The target is an Oleaceae protein annotated as a bifunctional inhibitor/plant lipid transfer protein/seed storage helical domain-containing protein, possibly just one domain of it.

Target sequence: MSQVFVGNPGEAIACNQVHSSLRPCLEYLHGKGGSPPAACCKCNGLNILSKMINQSKRQEKQTFCKCIKTAASRAKFKANKSGQLPGKCGVKIAVPISPTIDCRK

Starting nanobody, numbered sequentially along the chain: QVQLQESGGGLVQAGSSLRLACAATGSTSSILSMGWYRQAPGKQRGMVAIIISGRFTDYADSVKGRFTISRDNAKNTVYLQMNSLKPEDTATYYCHAREFPSDLLSPSDYEYWGQGTQVTVSS

Predicted starting complex, target first:
Amino acid sequence: MSQVFVGNPGEAIACNQVHSSLRPCLEYLHGKGGSPPAACCKCNGLNILSKMINQSKRQEKQTFCKCIKTAASRAKFKANKSGQLPGKCGVKIAVPISPTIDCRK
Amino acid sequence: QVQLQESGGGLVQAGSSLRLACAATGSTSSILSMGWYRQAPGKQRGMVAIIISGRFTDYADSVKGRFTISRDNAKNTVYLQMNSLKPEDTATYYCHAREFPSDLLSPSDYEYWGQGTQVTVSS
Repeated sequence: MSQVFVGNPGEAIACNQVHSSLRPCLEYLHGKGGSPPAACCKCNGLNILSKMINQSKRQEKQTFCKCIKTAASRAKFKANKSGQLPGKCGVKIAVPISPTIDCRK
Repeated sequence: QVQLQESGGGLVQAGSSLRLACAATGSTSSILSMGWYRQAPGKQRGMVAIIISGRFTDYADSVKGRFTISRDNAKNTVYLQMNSLKPEDTATYYCHAREFPSDLLSPSDYEYWGQGTQVTVSS
């Protein structure tokens, strides 16, 4: 059991958390509704994701960035919605939610 | 396929401490997140504390500095140490575990809930 919690690559953990946190936001990110639902912003949503990213080291931030970039591209987030999402949830996130971000920083 | 068993609840006076435990059994190899939620009468169930991959922890603002989540990997058990308890902490506390599928477009994560344990804090 400990190796499932410790031995997973950092990339797998980061992408799984990105997926879990953004899934409640998908309808909003696809253009439905004027505001993100509460689950999107809190309780395993963007609040948790932003804290993990903001507290992570540079290399881990780059891993989160790649996961977010892939998710935004594959799920075809609306650019205006993904850009507005952190502000609508009242969080600041060190990595933009965008399919076109440069993750080398 | 995963079963969660809570223990450690009870009736205590304000200012006291309690330690909750949640033991996970069954097919536990893919559990990446465990945590505690609570529900008081007339309120929605809300997150209290989570631990992800045994490293990242987060807490509801109302319990920060008073509650600590921890995990014993050898026993597949997550603990919630609750100090300086207040009457507003009175609730049914539920253990929660989540398996994280890797695909954002999957319709759901697999989640598991315990049956709940009552914590009552009297003044």

All structures and binding changes here come from a model's predictions of each variant's interface, not from measurements.

What happens with leucine in place of Arg98, isoleucine in place of Phe100 and glycine in place of Ser102 in the binder's CDR3? Arg98 hydrogen-bonds to the target's Ser20 and Asn44, Phe100 rests against Asn16 and Ser20, and the Ser102 backbone bonds to His19. The variant ranks about level with the start, which is kept. The pose shifts and those hydrogen bonds vanish, suggesting they are dispensable, while Ile100 still meets the target's Asn16.

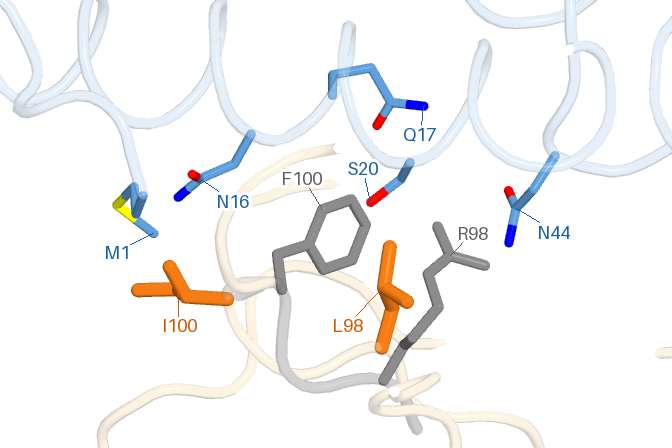
Isoleucine at 100 and leucine at 98 near the target's Asn16, Ser20 and Asn44, with old side chains gray, new ones orange and target residues blue. Dashes in these pictures mark polar contacts in a single prediction; some don't hold up in repeat predictions, and the text doesn't count them.

How does the binder fare with glycines in place of Pro101 and Pro107? Both CDR3 prolines only graze the target, around Arg23. The pair is expected to help and is carried forward. Neither glycine adds a firm contact, but the pose moves: the binder's Ser102 backbone bonds to the target's Arg23, while Arg98 gives up its hydrogen bonds. A more flexible loop may settle more comfortably.

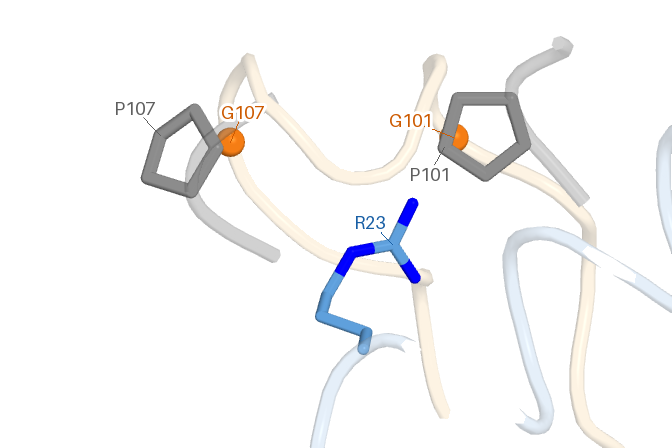
Glycines at 101 and 107 with the target's Arg23.

Does isoleucine in place of Leu104 matter? This CDR3 leucine lies against the target's His19, Arg23 and Leu26, with a backbone bond to His19. Predicted binding is essentially unchanged, so leucine stays. Isoleucine keeps those contacts and adds the target's Leu22 and Phe77, so extra contacts need not bring a gain.

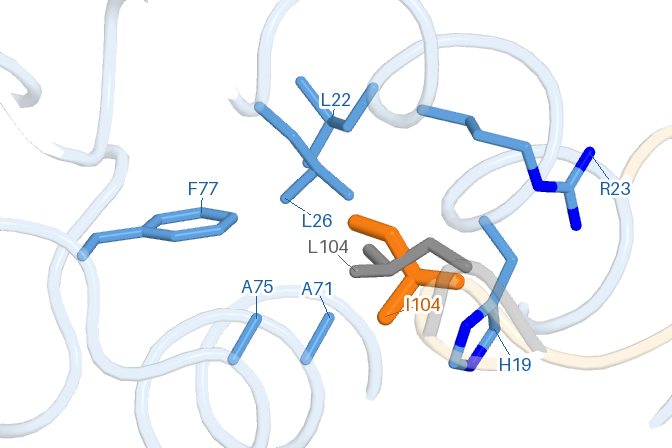
Isoleucine at 104 among the target's His19, Leu22, Arg23, Leu26 and Phe77.

What about arginine in place of Leu32 and serine in place of Thr57? In CDR1, Leu32 touches the target's Asn16; in CDR2, Thr57 has no lasting contact. This round ranks far lower. The model cannot place the binder reliably. A long, charged arginine may fit poorly there, though the serine could also contribute.

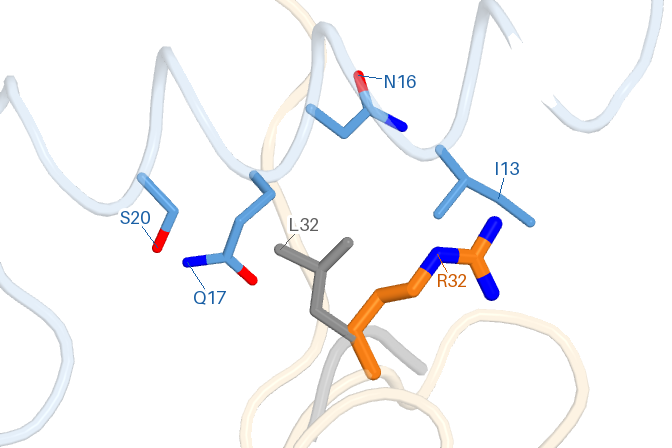
Arginine at 32 with the target's Ile13, Asn16, Gln17 and Ser20.

What does valine in place of Ile52 do? This CDR2 residue sits against the target's Gln17 and Met52. The mutation is predicted to boost binding and joins the best design so far. Valine keeps Gln17 and trades Met52 for Ile48, while the binder's Leu32, Met47 and Ile50 reach the target's Gln17, Cys43 and Asn44, respectively. Removing one carbon probably lets the surfaces nest more closely.

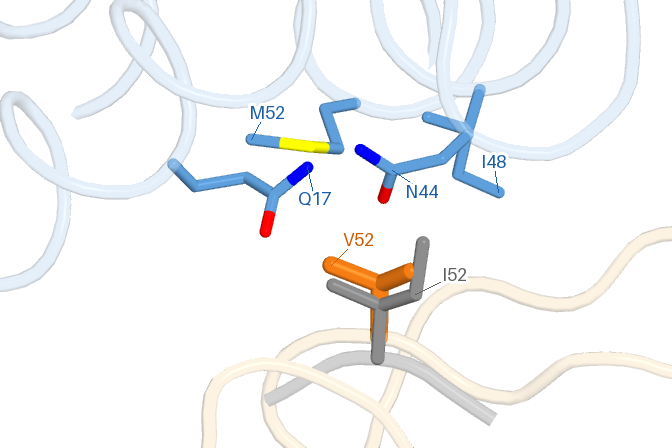
Valine at 52 with the target's Gln17, Ile48 and Met52.

What follows from serine in place of Arg55 and tyrosine in place of Asp109? In CDR2, Arg55 forms a salt bridge with the target's Glu60; in CDR3, Asp109 forms one with Arg23 and hydrogen-bonds to Ser20. The mutations are expected to hurt badly. No dependable pose emerges, plausibly because both replacements lack the charge needed for those pairings.

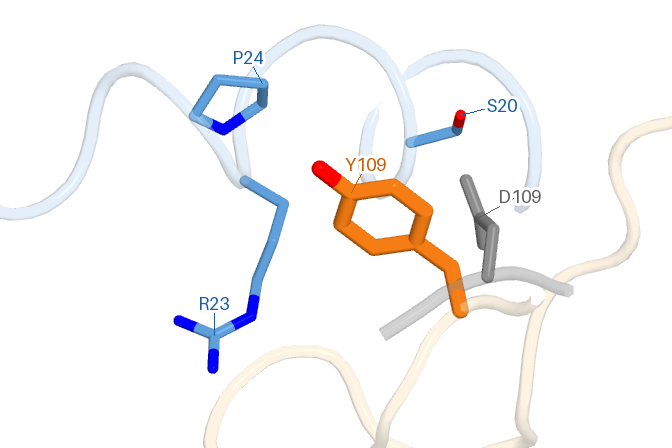
Tyrosine at 109 with the target's Ser20, Arg23 and Pro24.

How about glycine in place of Ser53, a CDR2 residue with no consistent target contact? It ranks lower. Glycine merely brushes the target's Gln17, and contacts elsewhere are reshuffled without clearly explaining the decline. Serine may help shape the loop.

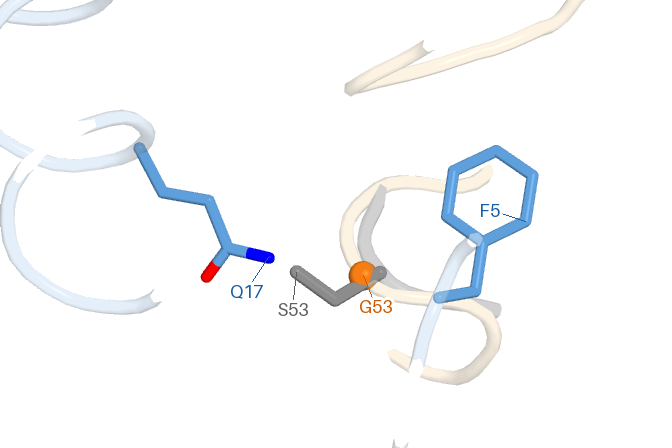
Glycine at 53 with the target's Phe5 and Gln17.

What comes of alanine in place of Arg55, asparagine in place of Leu104 and glutamine in place of Asp109? The originals meet the target's Glu60, its His19–Leu26 stretch, and its Ser20 and Arg23, respectively. Binding is predicted to diminish sharply. The binder's position becomes uncertain. Both salt bridges lose their charged partner and a polar amide faces a largely nonpolar patch, and any of these could be responsible.

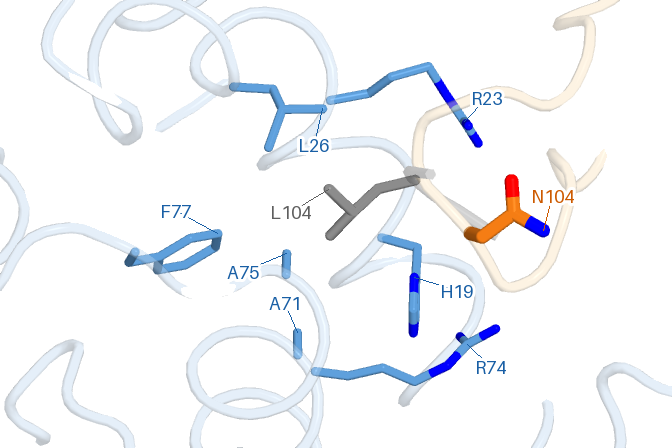
Asparagine at 104, overlaid on the earlier pose, with the target's His19, Arg23 and Leu26.

What if CDR2 has glutamate in place of Phe56 and leucine in place of Thr57? Phe56 leans on the target's Met52, and the Thr57 backbone now bonds to Lys51. The variant ranks much lower. The model settles on no convincing complex. Exchanging an aromatic ring for a charge beside methionine is a likely cost, though the mutations are not tested separately.

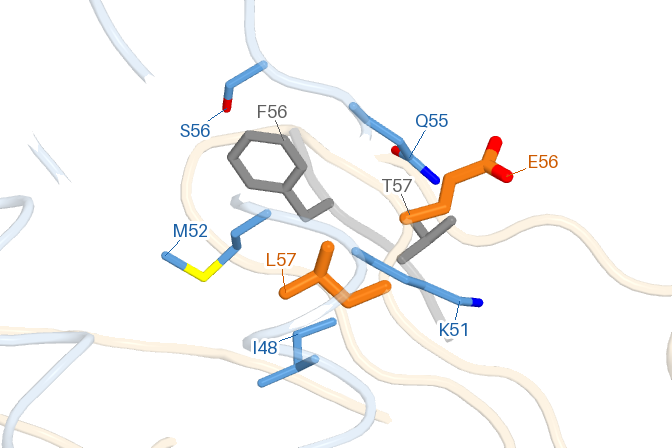
Glutamate at 56 and leucine at 57, overlaid on the earlier pose, with the target's Ile48, Lys51 and Met52.

How do histidine in place of Arg55, isoleucine in place of Leu104 and aspartate in place of Ser108 combine? Arg55 pairs with the target's Glu60, Leu104 covers His19, Arg23 and Leu26, and Ser108 skims Arg23. They are expected to hurt considerably. The pose shifts, His55 loses steady contact, and Asp108 gains no salt bridge. Since Ile104 was neutral alone, the other mutations are likelier causes.

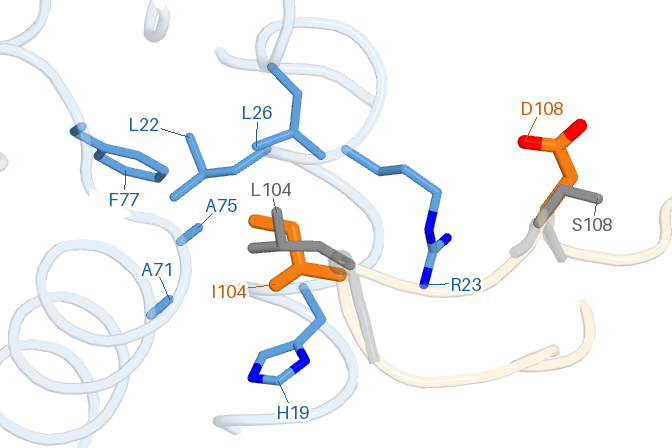
Isoleucine at 104 and aspartate at 108 with the target's His19, Arg23 and Leu26.

What is the effect of isoleucine in place of Phe100, valine in place of Leu104 and threonine in place of Ser108? The old side chains touch the target's Asn16, the patch around Leu26 and, faintly, Arg23. A steep fall in binding is predicted. In a shifted pose, Val104 reaches only the target's His19 and Ser20, and the binder's Asp103 loses its salt bridge to Arg74. Valine may be too short to anchor the loop.

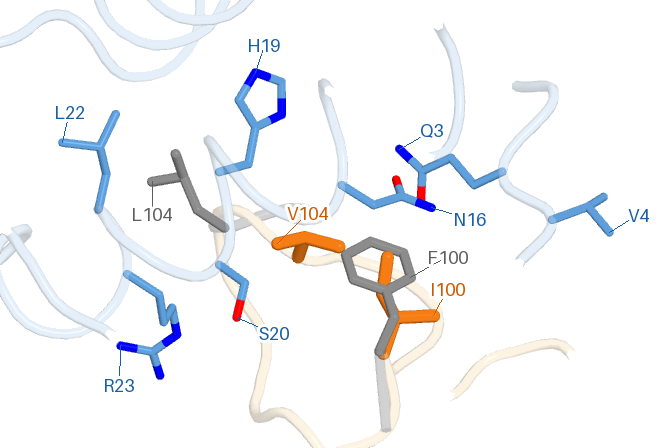
Valine at 104 and isoleucine at 100 with the target's Asn16, His19 and Ser20.

What does histidine in place of Asp58 change? This CDR2 aspartate hydrogen-bonds to the target's Asn47 and forms a salt bridge with Lys51. The single mutation ranks far lower. Histidine touches the target's Cys43 and hydrogen-bonds to Lys51, but the charge pairing and the Asn47 bond are gone. A small acidic group seems especially well suited here.

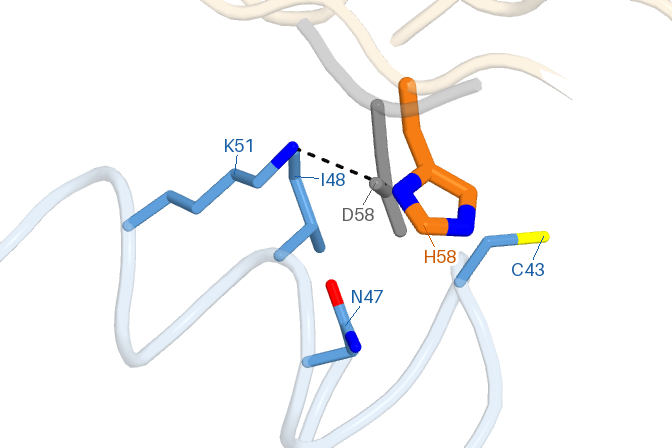
Histidine at 58 with the target's Cys43, Asn47 and Lys51.

How does the design respond to proline in place of Arg55, alanine in place of Asp58 and tryptophan in place of Leu104? The first two pair with the target's Glu60 and Lys51, and the leucine lies by Leu26. The set is expected to hurt. The pose changes and tryptophan spreads onto the target's Leu22, Ala71, Ala75 and Phe77, but Pro55 and Ala58 offer only packing. The broader coverage apparently cannot repay the lost salt bridges.

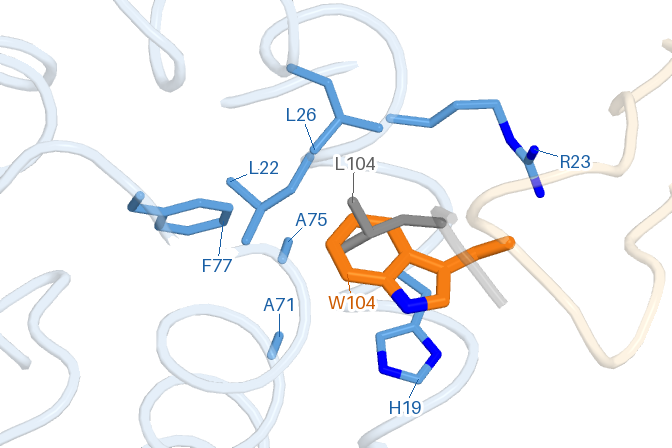
Tryptophan at 104 among the target's Leu22, Leu26, Ala71, Ala75 and Phe77.

What about glutamine in place of Phe100, glutamate in place of Ser102 and tryptophan in place of Gly107? Phe100 contacts the target's Asn16, and the other two bond to Arg23 through their backbones. The combination is predicted to diminish binding greatly. Gln100 gains a hydrogen bond to Asn16 and Trp107 retains its backbone bond, but Glu102 disengages. As the pose moves, the binder's Asp103 releases the target's His19, Arg23 and Arg74, suggesting a disturbed loop.

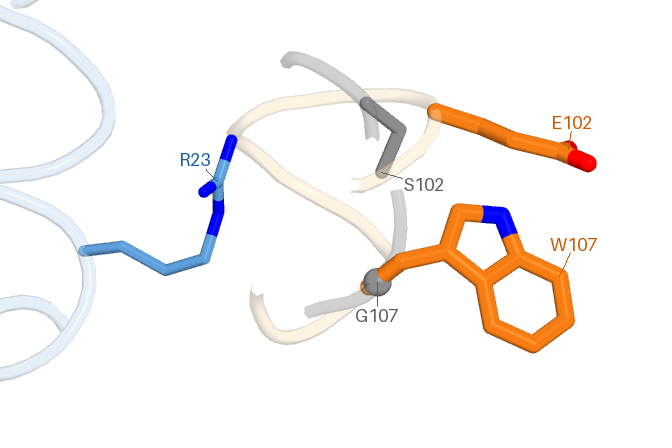
Tryptophan at 107 and glutamate at 102 with the target's Arg23.

Where do leucine in place of Phe100, methionine in place of Leu105 and glutamate in place of Asp109 lead? The originals meet the target's Asn16, its Arg74 and Ala75, and its Ser20 and Arg23, respectively. This variant ranks much lower. Leu100 holds on to Asn16, but Met105 loses Arg74, and Glu109 keeps the salt bridge without the Ser20 bond. Matching the charge may not suffice when the length changes.

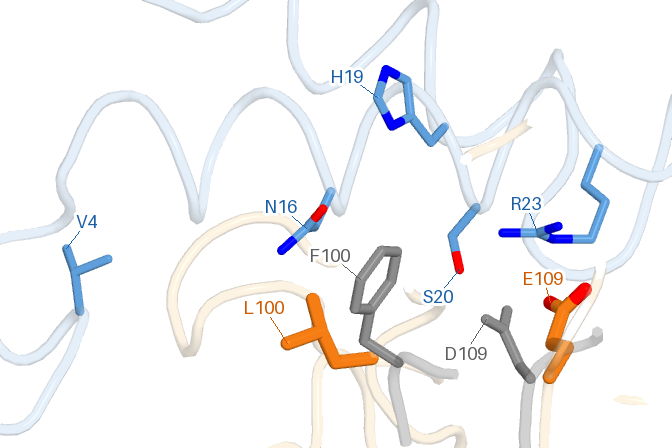
Leucine at 100 and glutamate at 109 with the target's Asn16, Ser20 and Arg23.

What happens with glycine in place of Ser102 and glutamate in place of Asp109, both of which bond to the target's Arg23? Binding is predicted to diminish. Neither replacement holds Arg23, and the binder's Asp103 also loses its backbone bond to it. Gly102 appeared in a neutral round earlier, so the longer acid is the likelier cause, though it is not isolated.

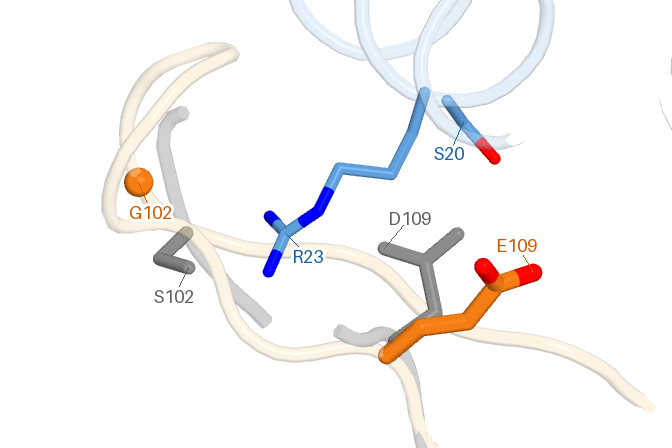
Glutamate at 109 and glycine at 102 with the target's Ser20 and Arg23.

How do asparagine in place of Leu32, proline in place of Phe100 and isoleucine in place of Leu104 fare? Leu32 rests on the target's Asn16 and Gln17, Phe100 on Asn16, and Leu104 on His19, Arg23 and Leu26. The variant ranks higher and is kept. Asn32 touches the target's Ile13 and hydrogen-bonds to Gln17, Pro100 keeps Asn16, and Ile104 extends to Leu22, Arg74 and Ala75. The new polar pairing or a stiffer loop may help, but no single mutation can be credited.

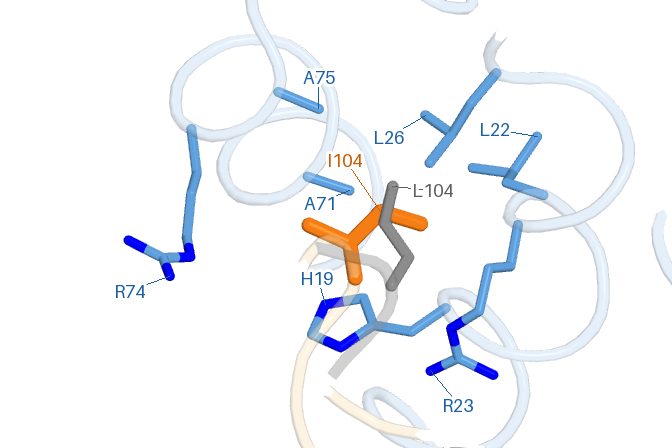
Isoleucine at 104 among the target's Leu22, Arg23, Leu26, Arg74 and Ala75.

That variant is the best overall. It carries Asn32, Val52, Pro100, Gly101, Ile104 and Gly107, has a confidently predicted interface, and ranks far above the start.

Final sequence: QVQLQESGGGLVQAGSSLRLACAATGSTSSINSMGWYRQAPGKQRGMVAIIVSGRFTDYADSVKGRFTISRDNAKNTVYLQMNSLKPEDTATYYCHAREPGSDILSGSDYEYWGQGTQVTVSS

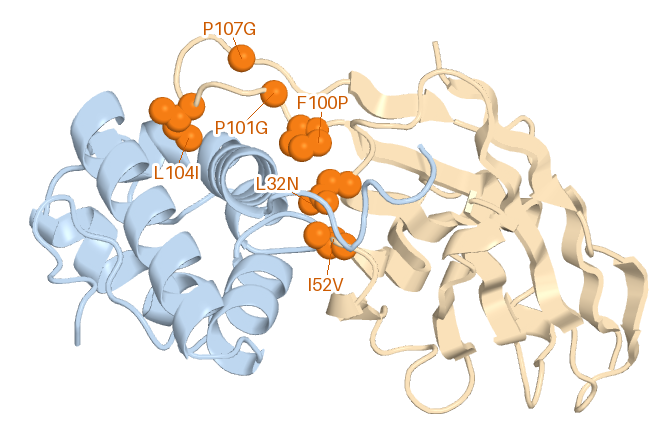
The final complex, target pale blue and binder pale orange, with side chains that differ from the start as orange spheres.

Against this target, the predictions favor charge pairs around nonpolar packing. The binder's Asp58, facing the target's Lys51 and Asn47, has the most direct support. Arg55 opposite Glu60 and Asp109 opposite Arg23 and Ser20 also look worth keeping, as does Asp103 opposite Arg74, though these are never changed alone.

For packing, they favor leucine or isoleucine at binder position 104 by the target's Leu22 and Leu26, a compact valine at 52 by Ile48, and phenylalanine at 56 by Met52. Glycines at 101 and 107 are favored as a pair, and Asn32 and Pro100 in combination with Ile104. They argue against removing the paired charges, lengthening Asp109 or putting glycine at 53. More tentatively, they disfavor a short or polar residue at 104 and a charged one at 32 or 56.